Side chains at the interface of a minibinder and a PRC-barrel protein

The target is a bacterial PRC-barrel domain-containing protein. Its binding site combines one face of a helix, neighbouring loops and a histidine on a strand.

Target sequence: MGEHQRDSEWNVAEWHGKMLVDRNGEKIGKLQDVYVDVENDEPQFGTVKEGFIGRHLTFVPLGGISVGPDDLQVAVSKEQVKDAPNIEQHGDELSQADESVLYHHYELNYTPPNTESGRRLARR

The starting binder, a 64-residue miniprotein with two helices: PPPPSRAELERRFRMLRRRMRELAEAVAEADARGGEEGEARRRELYREYKIPNEMFNRTMPALQ

Computed backbone of the complex, before any changes:
């Protein structure tokens, strides 16, 4: 009998591919990757591709997420997501400058990273 | 009037990205300082950052 995926408060494998919708149910985009806080491995942001054109990623906070059968509803509005900082993907991490503006855009508390890498987020 | 040339749009795009990078780095430096002065500086700098970020978003569709 092999090991099976266990239930957890957050189960990123179940979230893969689901549509993110805003607080009102409006579509934001399909979840691509999840970025976690490196100190506690808790999901902080999900990414969606800029839908139709471009290589830019849009970061959407996952705090207060509600998991549905076909979608994930986030606590922010689509308008706030549309104004998010323009961030280009550089491997599995963001620069500290990108992290700073990202957290401030969503009015989240950002403390300087206390890690050897100098960053707070990592892609899982 | 005729639309801006692609060369003009690309120059504008490059200027906006440079400005956003400078401001984002300043925001990160203010975060590293912390305290009430650091938070006040950060808030001012991020307010300045939003302007070129919004202009960048408007410029991106025109470069398609």
């Amino acid at each position: 009998m092999g090991e099976h995926q266990r239930d957890s408060e957050w189960n990123v494998a179940e979230w893969h591919g689901k549509m993110l919708v805003d607080r009102n149910g409006e579509k934001i985009g399909k979840l691509q990757d999840v970025y976690v806080d490196v100190e506690n491995d808790e999901p902080q942001f999900g990414t969606v591709k800029e839908g139709f054109i471009g290589r830019h990623l849009t970061f959407v906070p996952l705090g207060g997420i509600s998991v549905g059968p076909d979608d994930l509803q986030v606590a922010v509005s689509k308008e706030q997501v549309k104004d998010a900082p323009n961030i280009e993907q550089h491997g599995d991490e963001l620069s500290q400058a990108d992290e700073s503006v990202l957290y401030h855009h969503y009015e989240l508390n950002y403390t300087p990273p206390n890690t050897e890498s100098g960053r707070r987020l990592a892609r899982r | 009037p005729p639309p801006p040339s692609r060369a003009e749009l690309e120059r504008r795009f490059r200027m906006l990205r440079r400005r956003m990078r400078e401001l984002a780095e300043a925001v990160a430096e203010a975060d590293a300082r912390g305290g009430e002065e650091g938070e006040a500086r950060r808030r001012e700098l991020y307010r300045e950052y939003k302007i070129p970020n919004e202009m960048f978003n408007r410029t991106m569709p025109a470069l398609q």

Structures and binding effects here all come from a model, and experiments might show something different. Each variant is made from the running best, initially the starting binder, and compared with it.

What happens when the binder's second helix receives p.Tyr49His, p.Phe56Tyr and p.Asn57Gln? Predicted affinity is lower. Originally, Tyr49 rests against target Pro85 and Val101, Phe56 lies against target His56 and Asn86, and Asn57 hydrogen-bonds to that same Asn86. The variant cannot be placed reliably, so its contacts are unknown, and no single mutation can be blamed.

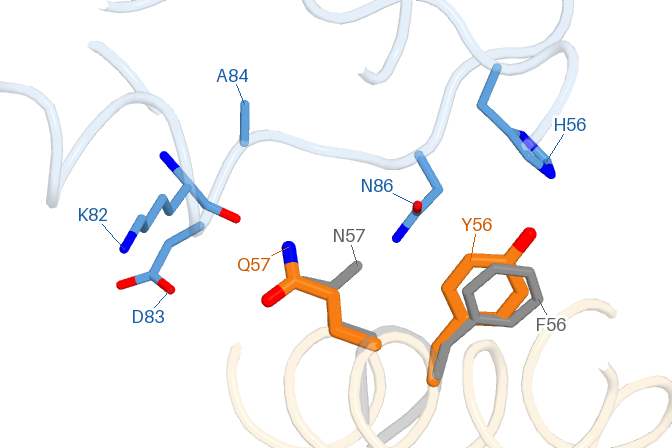
Mutations p.Phe56Tyr and p.Asn57Gln are laid onto the earlier pose, with old side chains gray, new ones orange and target residues, including His56 and Asn86, blue. Here and below, any dashes link polar atoms that lie close in one sampled model; the text goes by what most predictions agree on, which may be fewer bonds.

What does a charge reversal in the first helix, p.Arg17Glu, do? It is predicted to weaken binding. Arg17 forms a salt bridge with target Glu88. The new arrangement is uncertain, but a glutamate plausibly turns that attraction into repulsion.

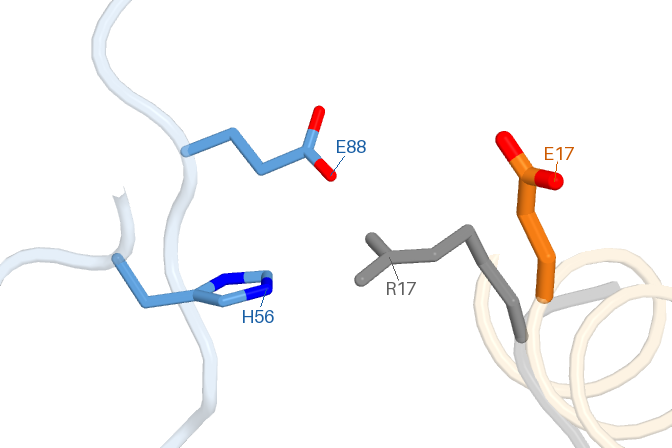
Mutation p.Arg17Glu is overlaid on the earlier pose beside target His56 and Glu88.

How do p.Arg42Leu, p.Tyr49Leu and p.Asn57Glu fare together? The variant is expected to be a weaker binder. Leucine cannot reproduce Arg42's hydrogen bond to target His104 or Tyr49's aromatic surface, and Glu57 puts a charge where an amide met target Asn86. Without a dependable structure, all three remain suspects.

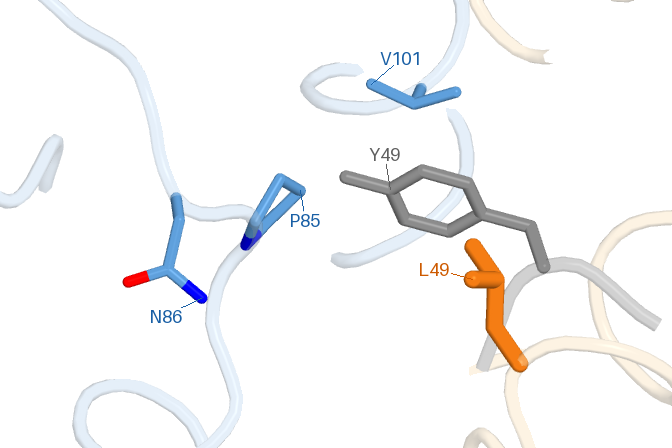
Mutation p.Tyr49Leu is superimposed on the earlier pose near target Pro85, Asn86 and Val101.

And p.Tyr49Asn alone? It is expected to reduce affinity. The model settles on no clear placement, but a short polar amide probably cannot cover the nonpolar target residues Pro85 and Val101 as the ring does.

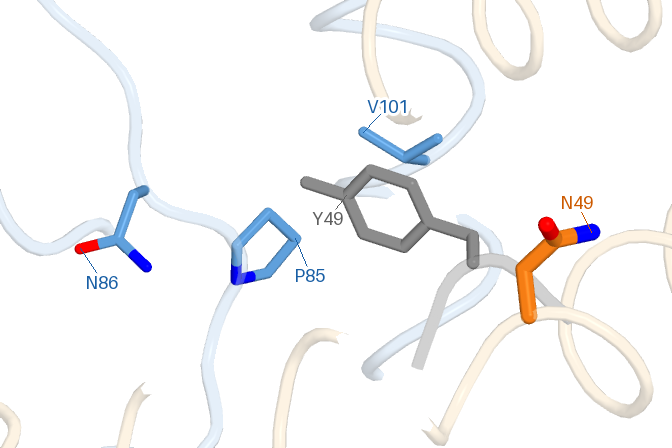
Mutation p.Tyr49Asn appears on the earlier pose with target Pro85, Asn86 and Val101.

What if p.Arg17Glu is paired with p.Asp31Val? Predicted affinity is about unchanged, and the starting binder stays. Asp31 hydrogen-bonds to target Ser100 and His104 and touches Tyr110. Valine's side chain cannot make those bonds, yet it seems to offset the cost of Glu17. The geometry is too uncertain to show how.

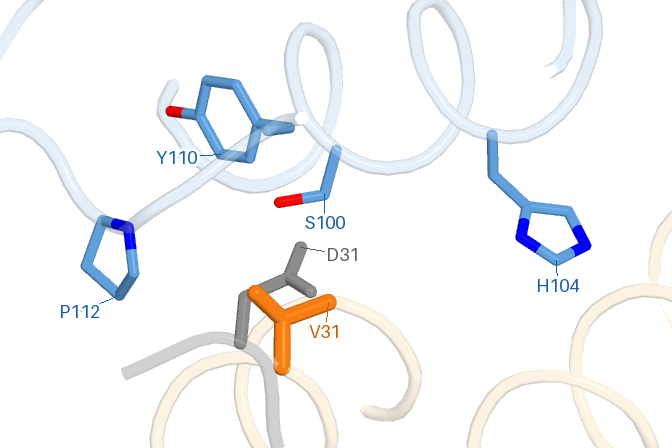
Mutation p.Asp31Val is shown among target Ser100, His104, Tyr110 and Pro112.

What comes of combining p.Arg17Glu, p.Asp31Val and p.Arg42Ser? Predicted affinity is much higher, and this becomes the running best. Glu17 hydrogen-bonds to target His56, though it lies near the negative Glu88, and Val31 leans on target Tyr110. Ser42 keeps a hydrogen bond to target His104 without arginine's bulk against the ring. Only Ser42 distinguishes this variant from the previous one, so it makes the difference in this background, perhaps by letting the helices settle around that histidine.

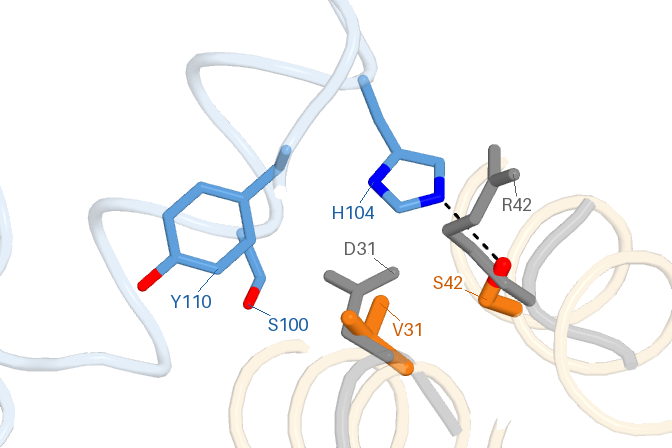
Mutations p.Asp31Val and p.Arg42Ser are shown with target Ser100, His104 and Tyr110.

How does this new running best respond to p.Tyr49Leu? The modelled interface deteriorates sharply. No trustworthy placement emerges, but since leucine is also hydrophobic, the target's Pro85 and Val101 appear to need something more, probably tyrosine's reach and flat face.

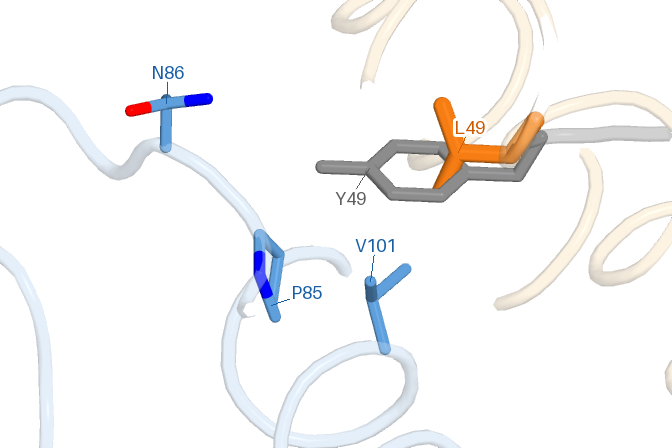
Mutation p.Tyr49Leu is seen beside target Pro85, Asn86 and Val101.

Further along the second helix, what do p.Glu54Arg and p.Asn57Ala bring? They are expected to enhance affinity, and both are carried forward. Glu54 had no lasting partner, whereas Arg54 forms a salt bridge with target Asp83. Ala57 gives up the hydrogen bond to target Asn86 and only grazes it. The new charge pair may outweigh that loss, although neither mutation is tested alone.

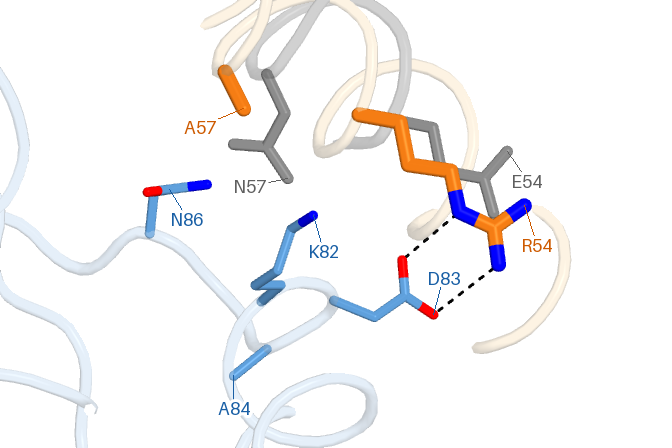
Mutations p.Asn57Ala and p.Glu54Arg appear with target Lys82, Asp83, Ala84 and Asn86.

Does p.Pro61Arg, near the end of that helix, matter? It is predicted to strengthen binding and joins the running best. Neither residue holds a contact with the target, though binder Gln64 now also rests on target Gly51. The effect is presumably indirect: removing proline may regularize the helix end, or the positive charge may suit this acidic target.

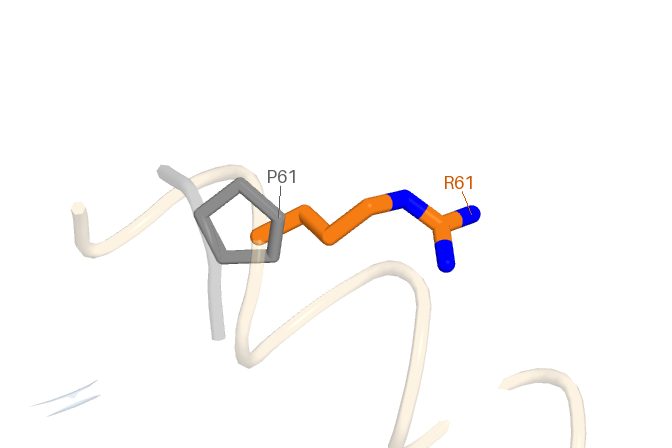
Mutation p.Pro61Arg is shown with no target residue near enough to draw.

What about p.Val31Thr, which swaps a methyl for a hydroxyl? Predicted affinity stays about level, and valine is retained. Val31 sits against target Tyr110, while Thr31 only brushes that residue and His104. This particular packing therefore seems to contribute little.

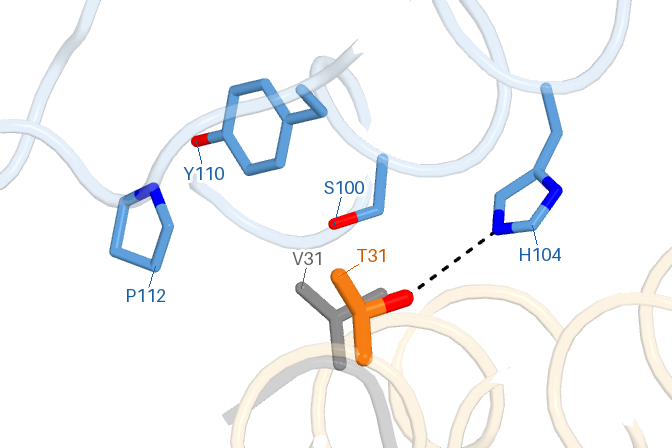
Mutation p.Val31Thr is drawn with target Ser100, His104, Tyr110 and Pro112.

What follows from p.Glu25Val, p.Ser42Met and p.Arg43Leu? The variant is expected to be a much weaker binder. Met42 and Leu43 both press on target His104, but the serine's hydrogen bond is gone, and position 25 loses its faint touch on target Ala97. Elsewhere, binder Ala24 leaves target Val101, Val27 leaves target Ser100, and Gln64 loses its hydrogen bond to the target's Phe52 backbone. Bulk around the histidine may lever the binder away, though the three effects cannot be separated.

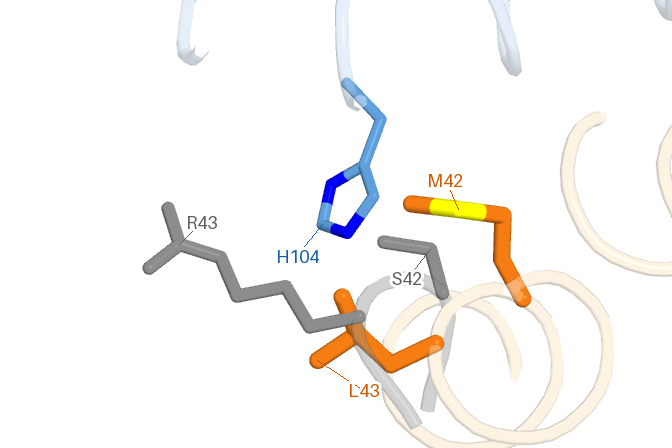
Mutations p.Ser42Met and p.Arg43Leu are shown next to target His104.

Where do p.Tyr46Thr, p.Tyr49Ser and p.Arg54Lys lead? Predicted affinity is far lower. Tyr46 normally nestles among target Val101, His104 and His105, hydrogen-bonding to the last, while Tyr49 covers target Pro85 and Val101. The new contacts cannot be assigned. Since lysine preserves the charge that pairs with target Asp83, losing both rings is the likelier cause.

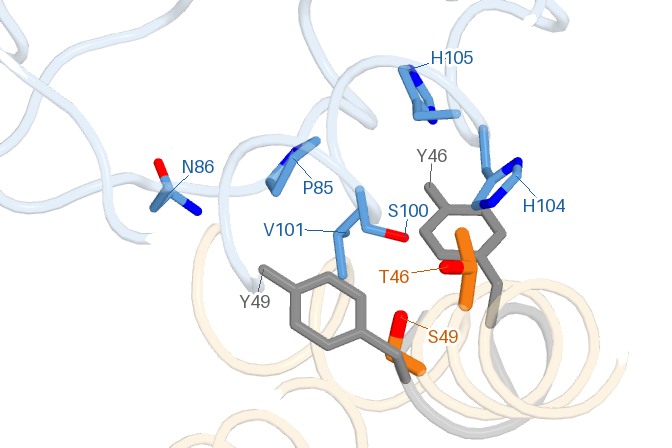
Mutations p.Tyr46Thr and p.Tyr49Ser appear with target residues including Pro85, Val101, His104 and His105.

How does the binder take p.Met20Val, p.Val31Leu and p.Phe56Thr? Together they are predicted to weaken binding greatly. Met20 and Phe56 both lay against target Asn86, with Phe56 also on His56, and their shorter replacements keep no stable contact. Leu31 meets target Ser100 instead of Tyr110, and binder Gln64 again loses its hydrogen bond. Binder Asn53, Arg54 and Met60 gain contacts with target Asn86, Asp83 and His56, respectively, but these apparently cannot make up for the lost packing.

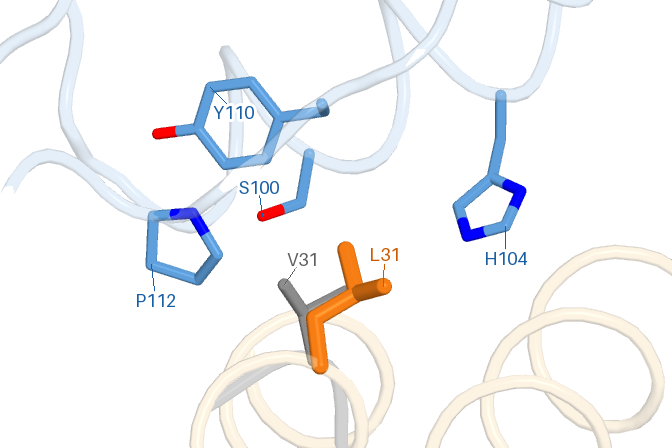
Mutation p.Val31Leu is seen among target Ser100, His104, Tyr110 and Pro112.

What is the effect of p.Asn53Val with p.Phe56Ile? The modelled interface deteriorates severely. Asn53 lies on target Pro85 and hydrogen-bonds to the backbone of Ala84 and Asn86, which a valine side chain cannot do. Isoleucine removes the ring beside target His56, and both replacements are beta-branched, a shape helices tend to disfavor. Any of these could contribute, as the variant's position on the target is unresolved.

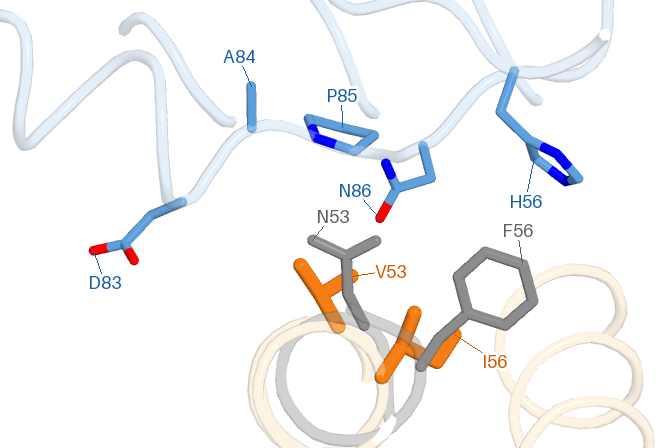
Mutations p.Asn53Val and p.Phe56Ile are drawn with target His56 and Asp83 through Asn86.

Back on the first helix, what do p.Val27Ser and p.Ala28Met do? They are expected to reduce affinity. Ala28 touched target Ala97, and Met28 extends to Gln96, Ser100, Tyr110 and Pro112 as well. However, Val27 fitted against target Ser100, Val101 and His104, a patch that Ser27 only skims, and binder Ala24 parts from target Val101. Added contact at the rim seems a poor trade for close packing on the target helix.

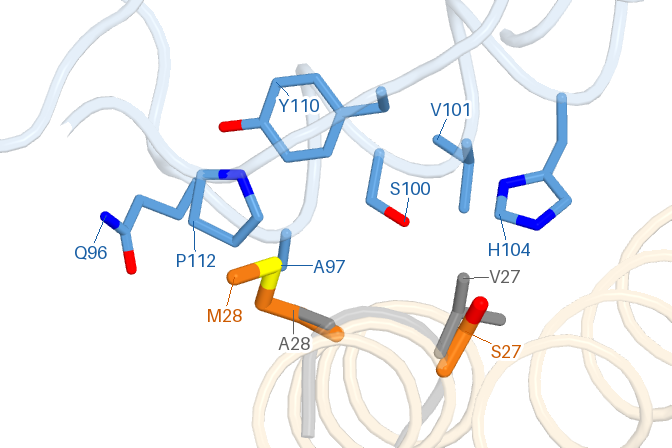
Mutations p.Ala28Met and p.Val27Ser appear with target residues including Ala97, Ser100, Val101 and His104.

Which way does p.Lys50His move things? Predicted affinity is lower. Lys50 scarcely reaches target Asp83, whereas His50 lies against it. Histidine is mostly uncharged at neutral pH, so the closer fit may not repay the loss of lysine's longer-range attraction to the aspartate.

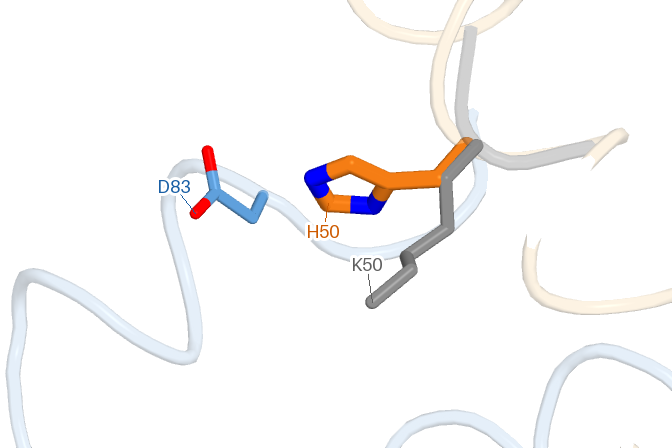
Mutation p.Lys50His is shown beside target Asp83.

What does p.Glu17Trp change? The variant is expected to bind about equally well, so Glu17 stays. Tryptophan rests on target His56 and Glu88, removing the like-charge pairing but also the hydrogen bond to the histidine. Binder Arg21 gains a salt bridge with target Asp98, and Arg54 and Met60 gain packing, while Ala24 loses target Val101. These changes appear to cancel.

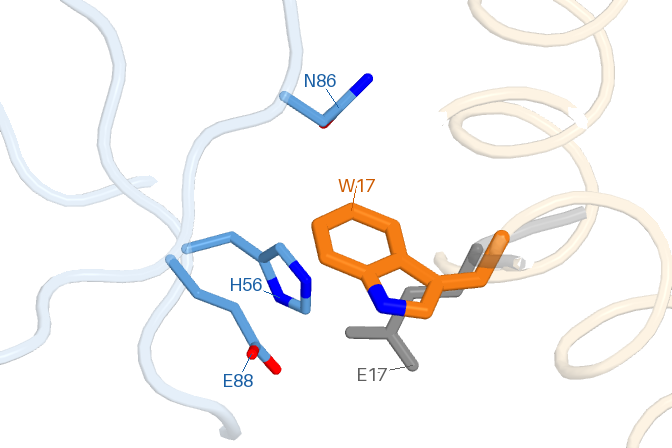
Mutation p.Glu17Trp is drawn with target His56, Asn86 and Glu88.

The best design overall carries p.Arg17Glu, p.Asp31Val, p.Arg42Ser, p.Glu54Arg, p.Asn57Ala and p.Pro61Arg. Its interface is modelled with confidence, and it is expected to be a far stronger binder than the start.

Its sequence: PPPPSRAELERRFRMLERRMRELAEAVAEAVARGGEEGEARSRELYREYKIPNRMFARTMRALQ

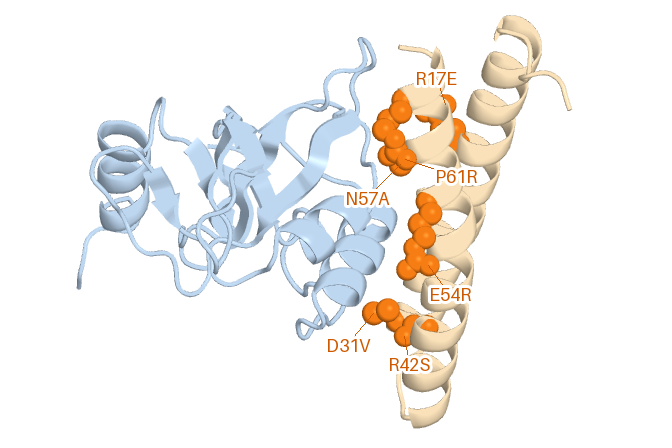
The final complex shows the target in pale blue and the binder in pale orange, with side chains that differ from the start as orange spheres.

What, then, does this target want? The predictions favor aromatic rings at binder positions 46 and 49, covering target Pro85, Val101, His104 and His105, with the most direct evidence for Tyr49. They favor a small hydrogen-bonding residue, serine, at position 42 beside target His104. On the evidence of combined mutations, they also favor keeping Val27 against the target helix, Asn53 bonded to the target's loop backbone, and the large nonpolar Met20 and Phe56 around target Asn86. Positive side chains at 50 and 54 appear to suit target Asp83, and arginine is preferred to proline at 61, while positions 17 and 31 allow some variety.

The predictions argue against replacing the aromatic rings with smaller side chains, crowding target His104 from position 42, and giving up positive charge near target Asp83, even when the replacement makes more contact.